Researcher: The target is acetone carboxylase from Actinomycetes, possibly one domain of it: MSELQCSRAGCRSAASKQVVWRNPRIHSADREKIWLACDEHVEFLHDYLSDRDFPVTVRDGVPS

The starting antibody Fv, with chains H: and L: each numbered sequentially, is: VH: EVQLVESGGGLVQPGGSLRLSCAASGFTFLEYGYHWVRQAPGKGLEWVASIYPELGDTYYADSVKGRFTISADTSKNTAYLQMNSLRAEDTAVYYCARSDGPESFPHLPLKYWGQGTLVTVSS VL: DIQMTQSPSSLSASVGDRVTITCRASQSIGYSLAWYQQKPGKAPKLLIYSADELQSGVPSRFSGSRSGTDFTLTISSLQPEDFATYYCQQEMNFPLTFGQGTKVEIK

Here is the predicted structure of the unmutated complex.
Amino acid sequence: MSELQCSRAGCRSAASKQVVWRNPRIHSADREKIWLACDEHVEFLHDYLSDRDFPVTVRDGVPS
Amino acid sequence: EVQLVESGGGLVQPGGSLRLSCAASGFTFLEYGYHWVRQAPGKGLEWVASIYPELGDTYYADSVKGRFTISADTSKNTAYLQMNSLRAEDTAVYYCARSDGPESFPHLPLKYWGQGTLVTVSS
Amino acid sequence: DIQMTQSPSSLSASVGDRVTITCRASQSIGYSLAWYQQKPGKAPKLLIYSADELQSGVPSRFSGSRSGTDFTLTISSLQPEDFATYYCQQEMNFPLTFGQGTKVEIK
Repeated sequence: MSELQCSRAGCRSAASKQVVWRNPRIHSADREKIWLACDEHVEFLHDYLSDRDFPVTVRDGVPS
Repeated sequence: EVQLVESGGGLVQPGGSLRLSCAASGFTFLEYGYHWVRQAPGKGLEWVASIYPELGDTYYADSVKGRFTISADTSKNTAYLQMNSLRAEDTAVYYCARSDGPESFPHLPLKYWGQGTLVTVSS
Repeated sequence: DIQMTQSPSSLSASVGDRVTITCRASQSIGYSLAWYQQKPGKAPKLLIYSADELQSGVPSRFSGSRSGTDFTLTISSLQPEDFATYYCQQEMNFPLTFGQGTKVEIK
């Protein structure tokens, strides 16, 4: 099983958080998109989406 | 099968305009980044512009800012490059490329490329 | 802007040779580097992404490595189909930037 890694460009740290988001202009309310994040980069990835007005939350842990 | 097909190249005089198209098929158009990369005869690769339709982001090389506009029409699965105020140094083969998935950027490699379309800007 | 300095600009080699091409980034890019192969009249083809990850369908004689801001593409035993021009590209930040290219020619 592949190691789950942070989505920040250039990062190879293991992910510890999920940045969960969707695009309400295009997809139904039940669509979930996930950017994996390490502790160092979770705020960056969240803010990237939040700054673009996407609904976004942070979920602890990685998908099982 | 993922395919990208460029069109719209040709011969144009300096100061003229052209619009390039990159027709995409075999995947969900909206969820990827689309990029134009050009190569002048006998020269290396130069990135020109990028669009991420879902995110709404556009990016331009300094050499083309204010003259070129990248856009996308999701209903036609097509990305465009509008090139205005063309100069001789814009002469190149223009490639369309797609990055793999919008995981986070700008980290995704250019995995799929079209065949290229030639733009010649000459008096 | 992140500048990519690629060397050498050209090299001559024989089938079976070990070939090494280098790129240096002007600032840290982590592992955000790709290598492309381009043959005359064709679009570039992705070989290596994330500095050292081999793209699917690429022969195992190709490999990539990183030491700080220095990146290396290695062809362990050059084959006739490997005579081409190779480009590195940083994938960290816009503007996306390529190295100048390395032409690998038959000796």

Modeller: Every structure and outcome here is a computed prediction, with no experimental confirmation.

Researcher: Is H:D57M+L:Y31K predicted to be enhancing, neutral or detrimental for affinity?

Modeller: Detrimental, so the starting design remains the baseline. There, H:Asp57 hydrogen-bonds to target Tyr48 and forms a salt bridge with target Arg52, while L:Tyr31 rests against target Arg12. The variant cannot be placed reliably. Losing the acid or putting lysine beside arginine could each be responsible.

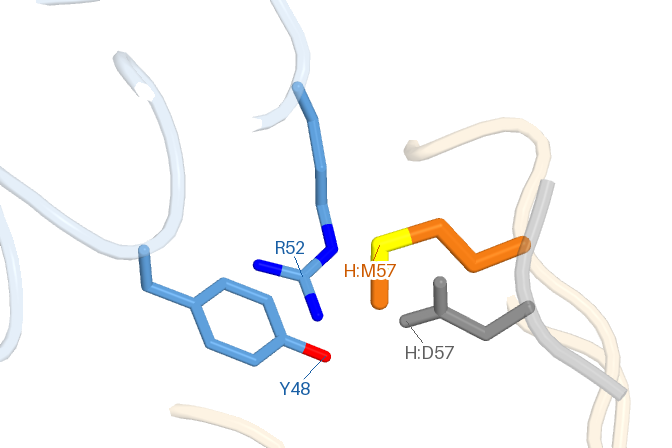
H:D57M beside target Tyr48 and Arg52, with the old side chain gray, the new one orange and target residues blue. Each close-up shows one of several predicted models, with close polar atoms joined by dashes; the text counts only contacts that most of the models share.

Researcher: What is the expected effect of H:E54R+H:L55Y?

Modeller: It is expected to diminish binding. In the baseline, H:Glu54 pairs with target Lys33, and H:Leu55 touches target Trp21 and Phe54. No dependable pose emerges, but charge reversal and added bulk are both plausible causes.

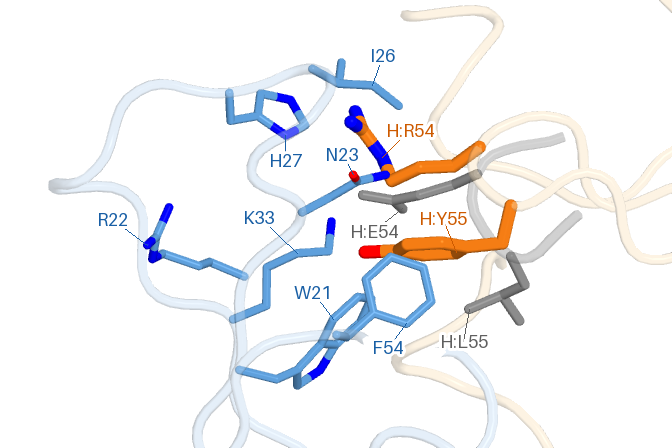
H:E54R+H:L55Y overlaid on the baseline pose, near target Trp21, Lys33 and Phe54.

Researcher: Is H:E54Y+L:Y31L an improvement or a regression?

Modeller: A predicted regression. Tyrosine cannot keep the salt bridge to target Lys33, and leucine removes the ring beside target Arg12. Either could matter, though the new contacts are uncertain.

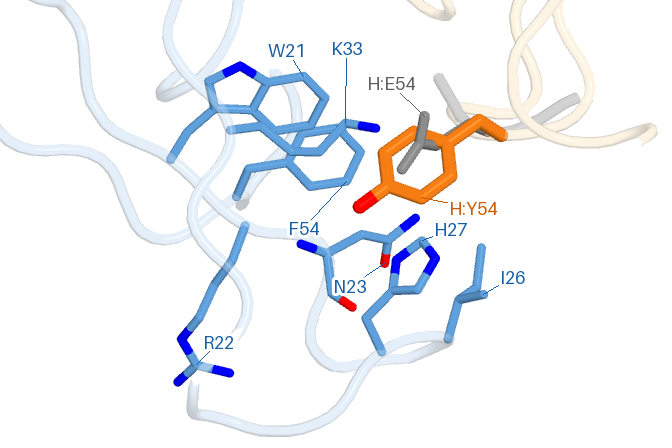
H:E54Y overlaid on the baseline pose, near target Trp21, Asn23 and Lys33.

Researcher: How does L:Y31E alone compare with the baseline?

Modeller: It is predicted to bind more weakly, with no trustworthy pose. An acid might seem to suit target Arg12, but arginine also stacks against aromatic rings, and this position may prefer that flat surface.

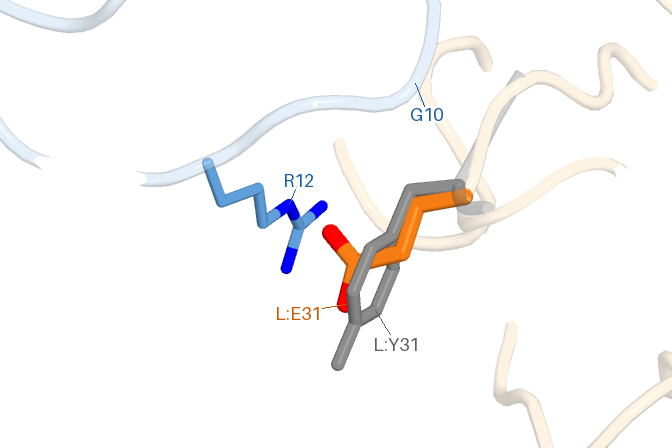
L:Y31E overlaid on the baseline pose, near target Gly10 and Arg12.

Researcher: Is binding gained or reduced with H:F105Y+L:S50D?

Modeller: Reduced, in the prediction. Originally H:Phe105 lies against target Tyr48, and L:Ser50 makes a backbone hydrogen bond to target Arg12. The variant's placement is unresolved, so I can only suggest that a new hydroxyl or charge is costly to bury.

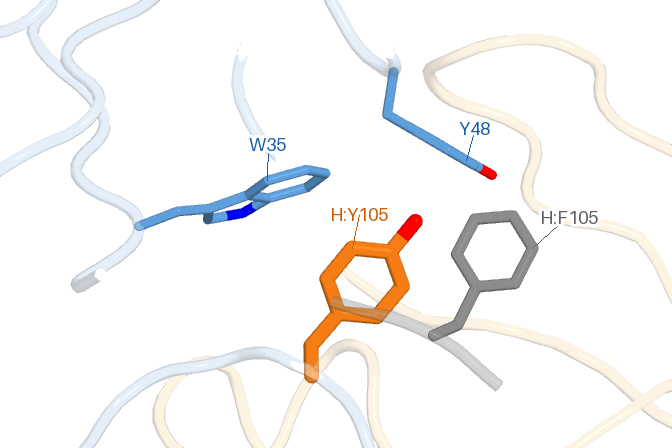
H:F105Y overlaid on the baseline pose, near target Trp35 and Tyr48.

Researcher: How would you classify L:G30D+L:Y31W?

Modeller: As enhancing predicted affinity, and it becomes the baseline. L:Asp30 settles against target Gly10, which glycine only grazed. L:Trp31 keeps the contact with target Arg12 and adds packing and a backbone-to-backbone hydrogen bond with Gly10, while L:Met92 loosens from target Ala9. A broader ring plausibly suits this loop, although neither mutation is isolated.

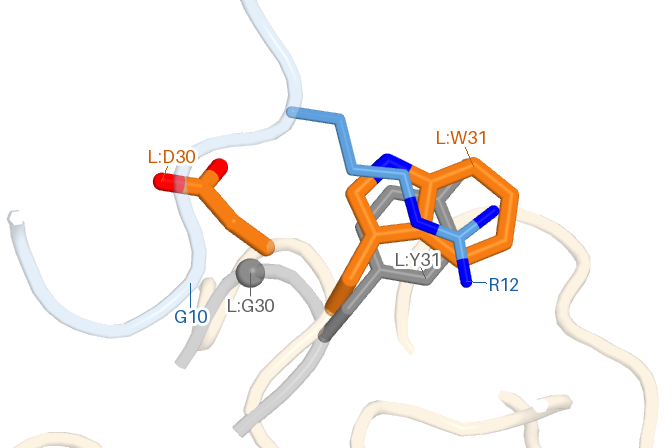
L:G30D+L:Y31W beside target Gly10 and Arg12.

Researcher: What should I expect from L:D52E?

Modeller: Essentially no effect on predicted binding, so L:Asp52 stays. Both acids form a salt bridge with target Arg12. L:Glu53 gains another to the same arginine, without evident benefit.

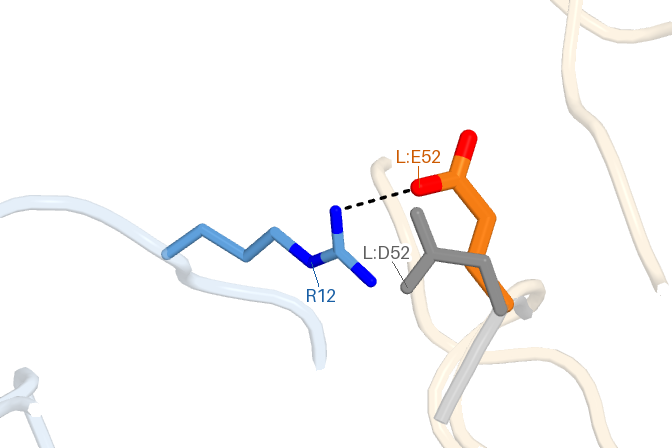
L:D52E beside target Arg12.

Researcher: Is H:L108R+L:M92Y a step forward or back?

Modeller: A large predicted improvement, and the new baseline. Where methionine only brushed target Arg8 and Ala9, L:Tyr92 presses against both and makes a backbone hydrogen bond to Arg8. Elsewhere, H:Glu54 gains hydrogen bonds with target Asn23 and His27, and H:Leu55 leaves target Phe54. Neither H:Leu108 nor H:Arg108 touches the target consistently, but that mutation could contribute indirectly.

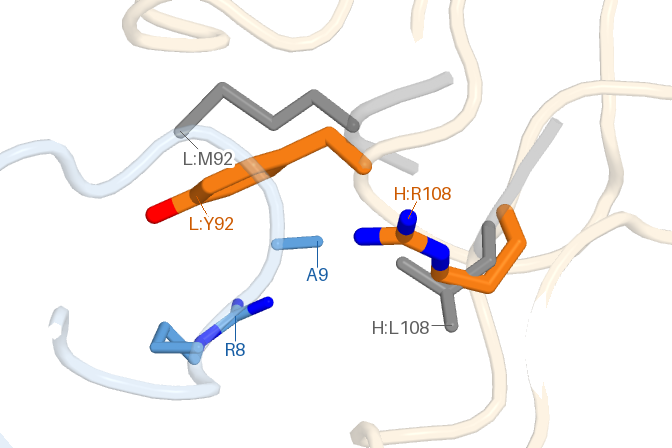
H:L108R+L:M92Y with target Arg8 and Ala9.

Researcher: How does H:L55F+H:F105L bind by comparison?

Modeller: More weakly, as modelled. H:Phe105 reaches target Ser7, Trp35, Phe44, Leu45 and Tyr48, whereas leucine retains only Trp35, suggesting an underfilled hydrophobic pocket. H:Phe55 adds target Tyr48, Arg52 and Phe54 to its contacts, but H:Glu54 loses target His27. This round cannot apportion the loss.

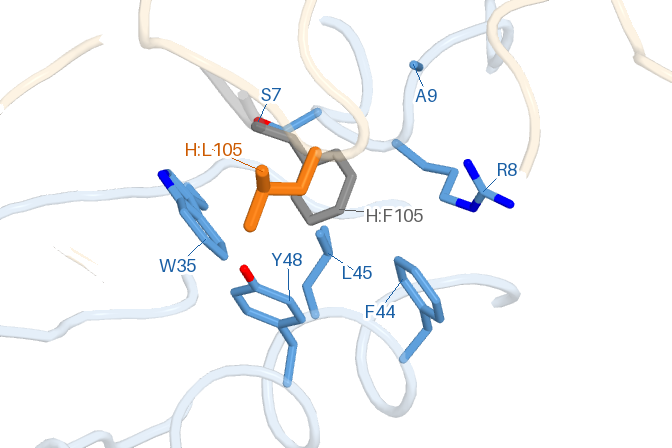
H:F105L among target Trp35, Phe44, Leu45 and Tyr48.

Researcher: Does H:L30R+L:Y92F gain or lose binding?

Modeller: Neither; predicted binding is about unchanged, and the baseline stands. H:Arg30 touches target Ile26 as leucine did. L:Phe92 still meets target Arg8 and Ala9 without the backbone hydrogen bond, and H:Tyr59 loses its bond to target Arg52. Neither bond appears essential.

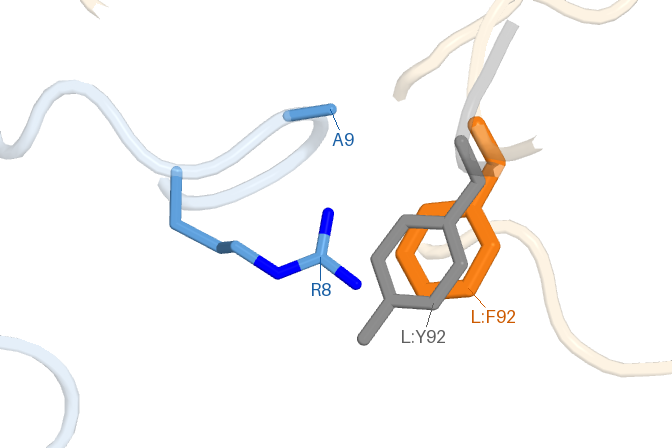
L:Y92F beside target Arg8 and Ala9.

Researcher: Is H:Y59D+L:Y92T enhancing, neutral or detrimental?

Modeller: Neutral for computed affinity, and not kept. H:Asp59 gives up tyrosine's hydrogen bonds to target Tyr48 and Arg52, and L:Thr92 scarcely reaches target Arg8 and Ala9. The contacts do not explain this tolerance, which cautions against crediting L:Tyr92 alone for the earlier gain.

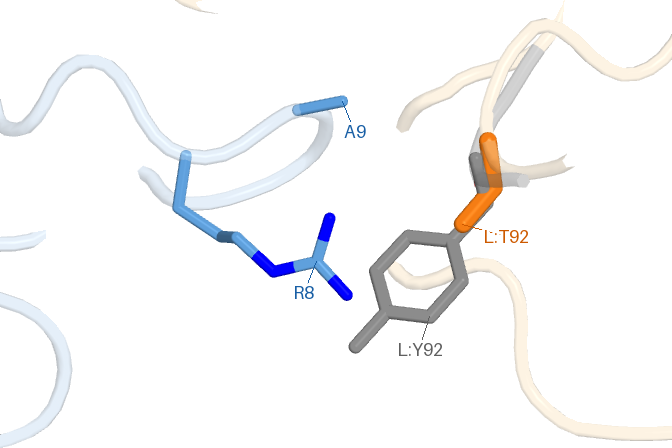
L:Y92T beside target Arg8 and Ala9.

Researcher: What is H:L30W+L:S32T expected to do?

Modeller: It is expected to leave binding about the same, so the baseline holds. H:Trp30 extends from target Ile26 to His27, and L:Thr32 from target Ala9 to Gly10. However, H:His107 and L:Tyr92 lose Ala9, and L:Trp31 loses its backbone bond to Gly10. The changes may cancel.

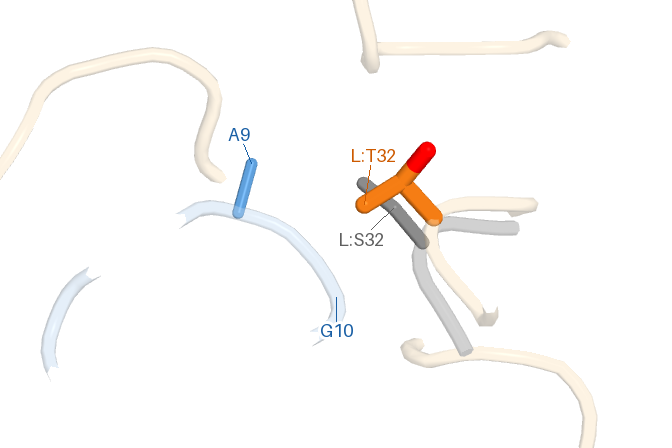
L:S32T beside target Ala9 and Gly10.

Researcher: Is H:G56E an improvement or a regression?

Modeller: A predicted improvement, carried forward as the baseline. Glycine made no lasting contact, whereas H:Glu56 forms a salt bridge with target Arg25, hydrogen-bonds to target Asn23 and leans on target Ile26. This single mutation probably helps by reaching a positive charge without displacing existing contacts.

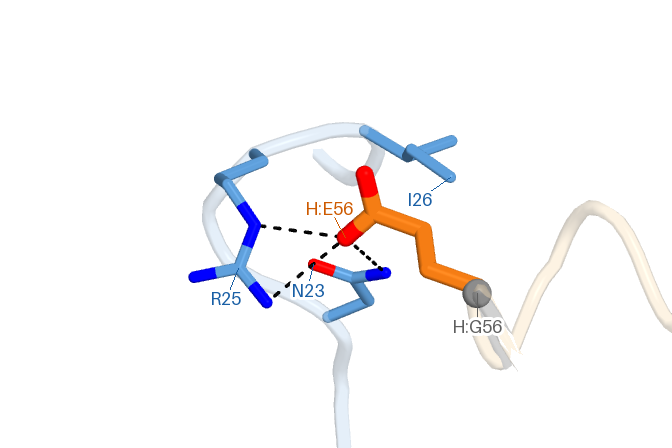
H:G56E beside target Asn23, Arg25 and Ile26.

Researcher: How does H:L55F alone compare with that baseline?

Modeller: It is predicted to bind far more weakly. Phenylalanine keeps leucine's contacts with target Trp21 and Trp35 and adds Tyr48, Arg52 and Phe54. Yet H:Glu54 loses its hydrogen bonds to target Asn23 and His27, and H:Glu31 its salt bridge to target Arg31. The ring seems to gain packing by pushing nearby polar contacts out of register.

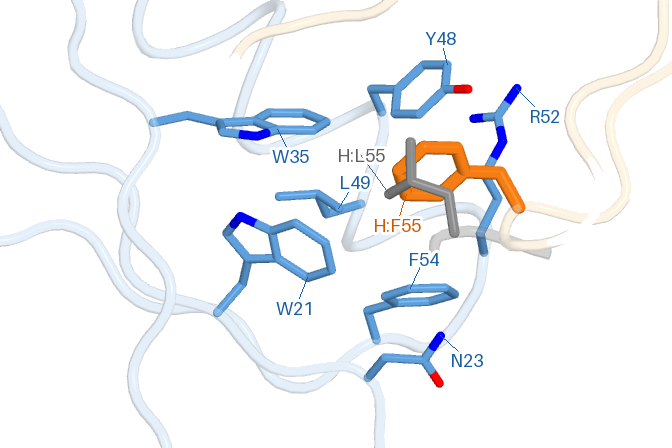
H:L55F among target Trp21, Trp35, Tyr48, Arg52 and Phe54.

Researcher: Is binding gained or reduced with H:E54S+L:N93K?

Modeller: Predicted binding is reduced. H:Ser54 keeps the backbone bond to target Asn23 but loses target Trp21, His27 and Lys33. L:Lys93 drops asparagine's hydrogen bond to target Arg8, and L:Trp31 loses packing against target Gly10. Either mutation could account for the decline.

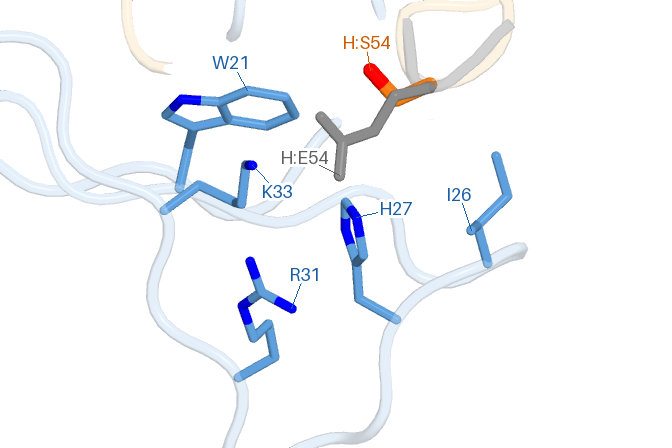
H:E54S near target Trp21, His27 and Lys33.

Researcher: Which design comes out best overall?

Modeller: The one carrying H:G56E+H:L108R+L:G30D+L:Y31W+L:M92Y. Its predicted binding is far better than the starting design's, with moderate confidence in the modelled interface.

Its sequence is: VH: EVQLVESGGGLVQPGGSLRLSCAASGFTFLEYGYHWVRQAPGKGLEWVASIYPELEDTYYADSVKGRFTISADTSKNTAYLQMNSLRAEDTAVYYCARSDGPESFPHRPLKYWGQGTLVTVSS VL: DIQMTQSPSSLSASVGDRVTITCRASQSIDWSLAWYQQKPGKAPKLLIYSADELQSGVPSRFSGSRSGTDFTLTISSLQPEDFATYYCQQEYNFPLTFGQGTKVEIK

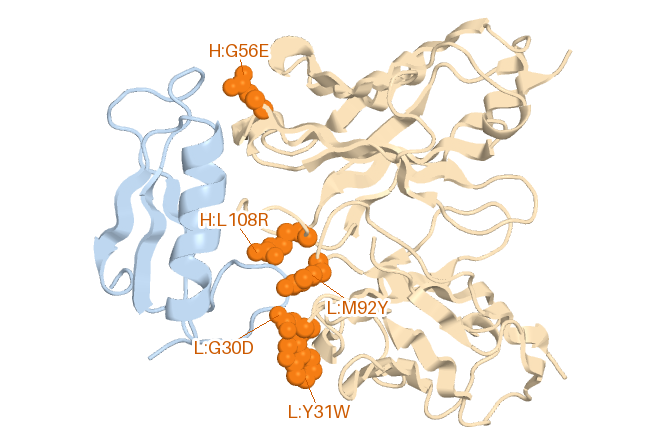
The final complex, with the target pale blue, the binder pale orange and the mutated side chains as orange spheres.

Researcher: What does this target want from a binder?

Modeller: The predictions favor acids facing its basic residues: H:Glu31 and H:Glu54 at target Lys33, H:Glu56 at Arg25, H:Asp57 at Arg52 and L:Asp52 at Arg12. They also favor H:Phe105 in the hydrophobic pocket around target Trp35 and Tyr48, a modest H:Leu55 against target Trp21, and aromatic L:Trp31 with L:Asp30 along the target's Gly10 loop. L:Tyr92 and H:Arg108 are favored as a pair, though L:Tyr92, like H:Leu30, appears to tolerate replacement.

They argue most clearly against a ring in place of H:Leu55. Designs with a nonaromatic residue at L:31 also fare worse, as do those replacing H:Glu54, H:Asp57 or H:Phe105, though the evidence for those three comes from paired mutations. Added contacts look most useful when they leave the polar network around H:Glu54 intact.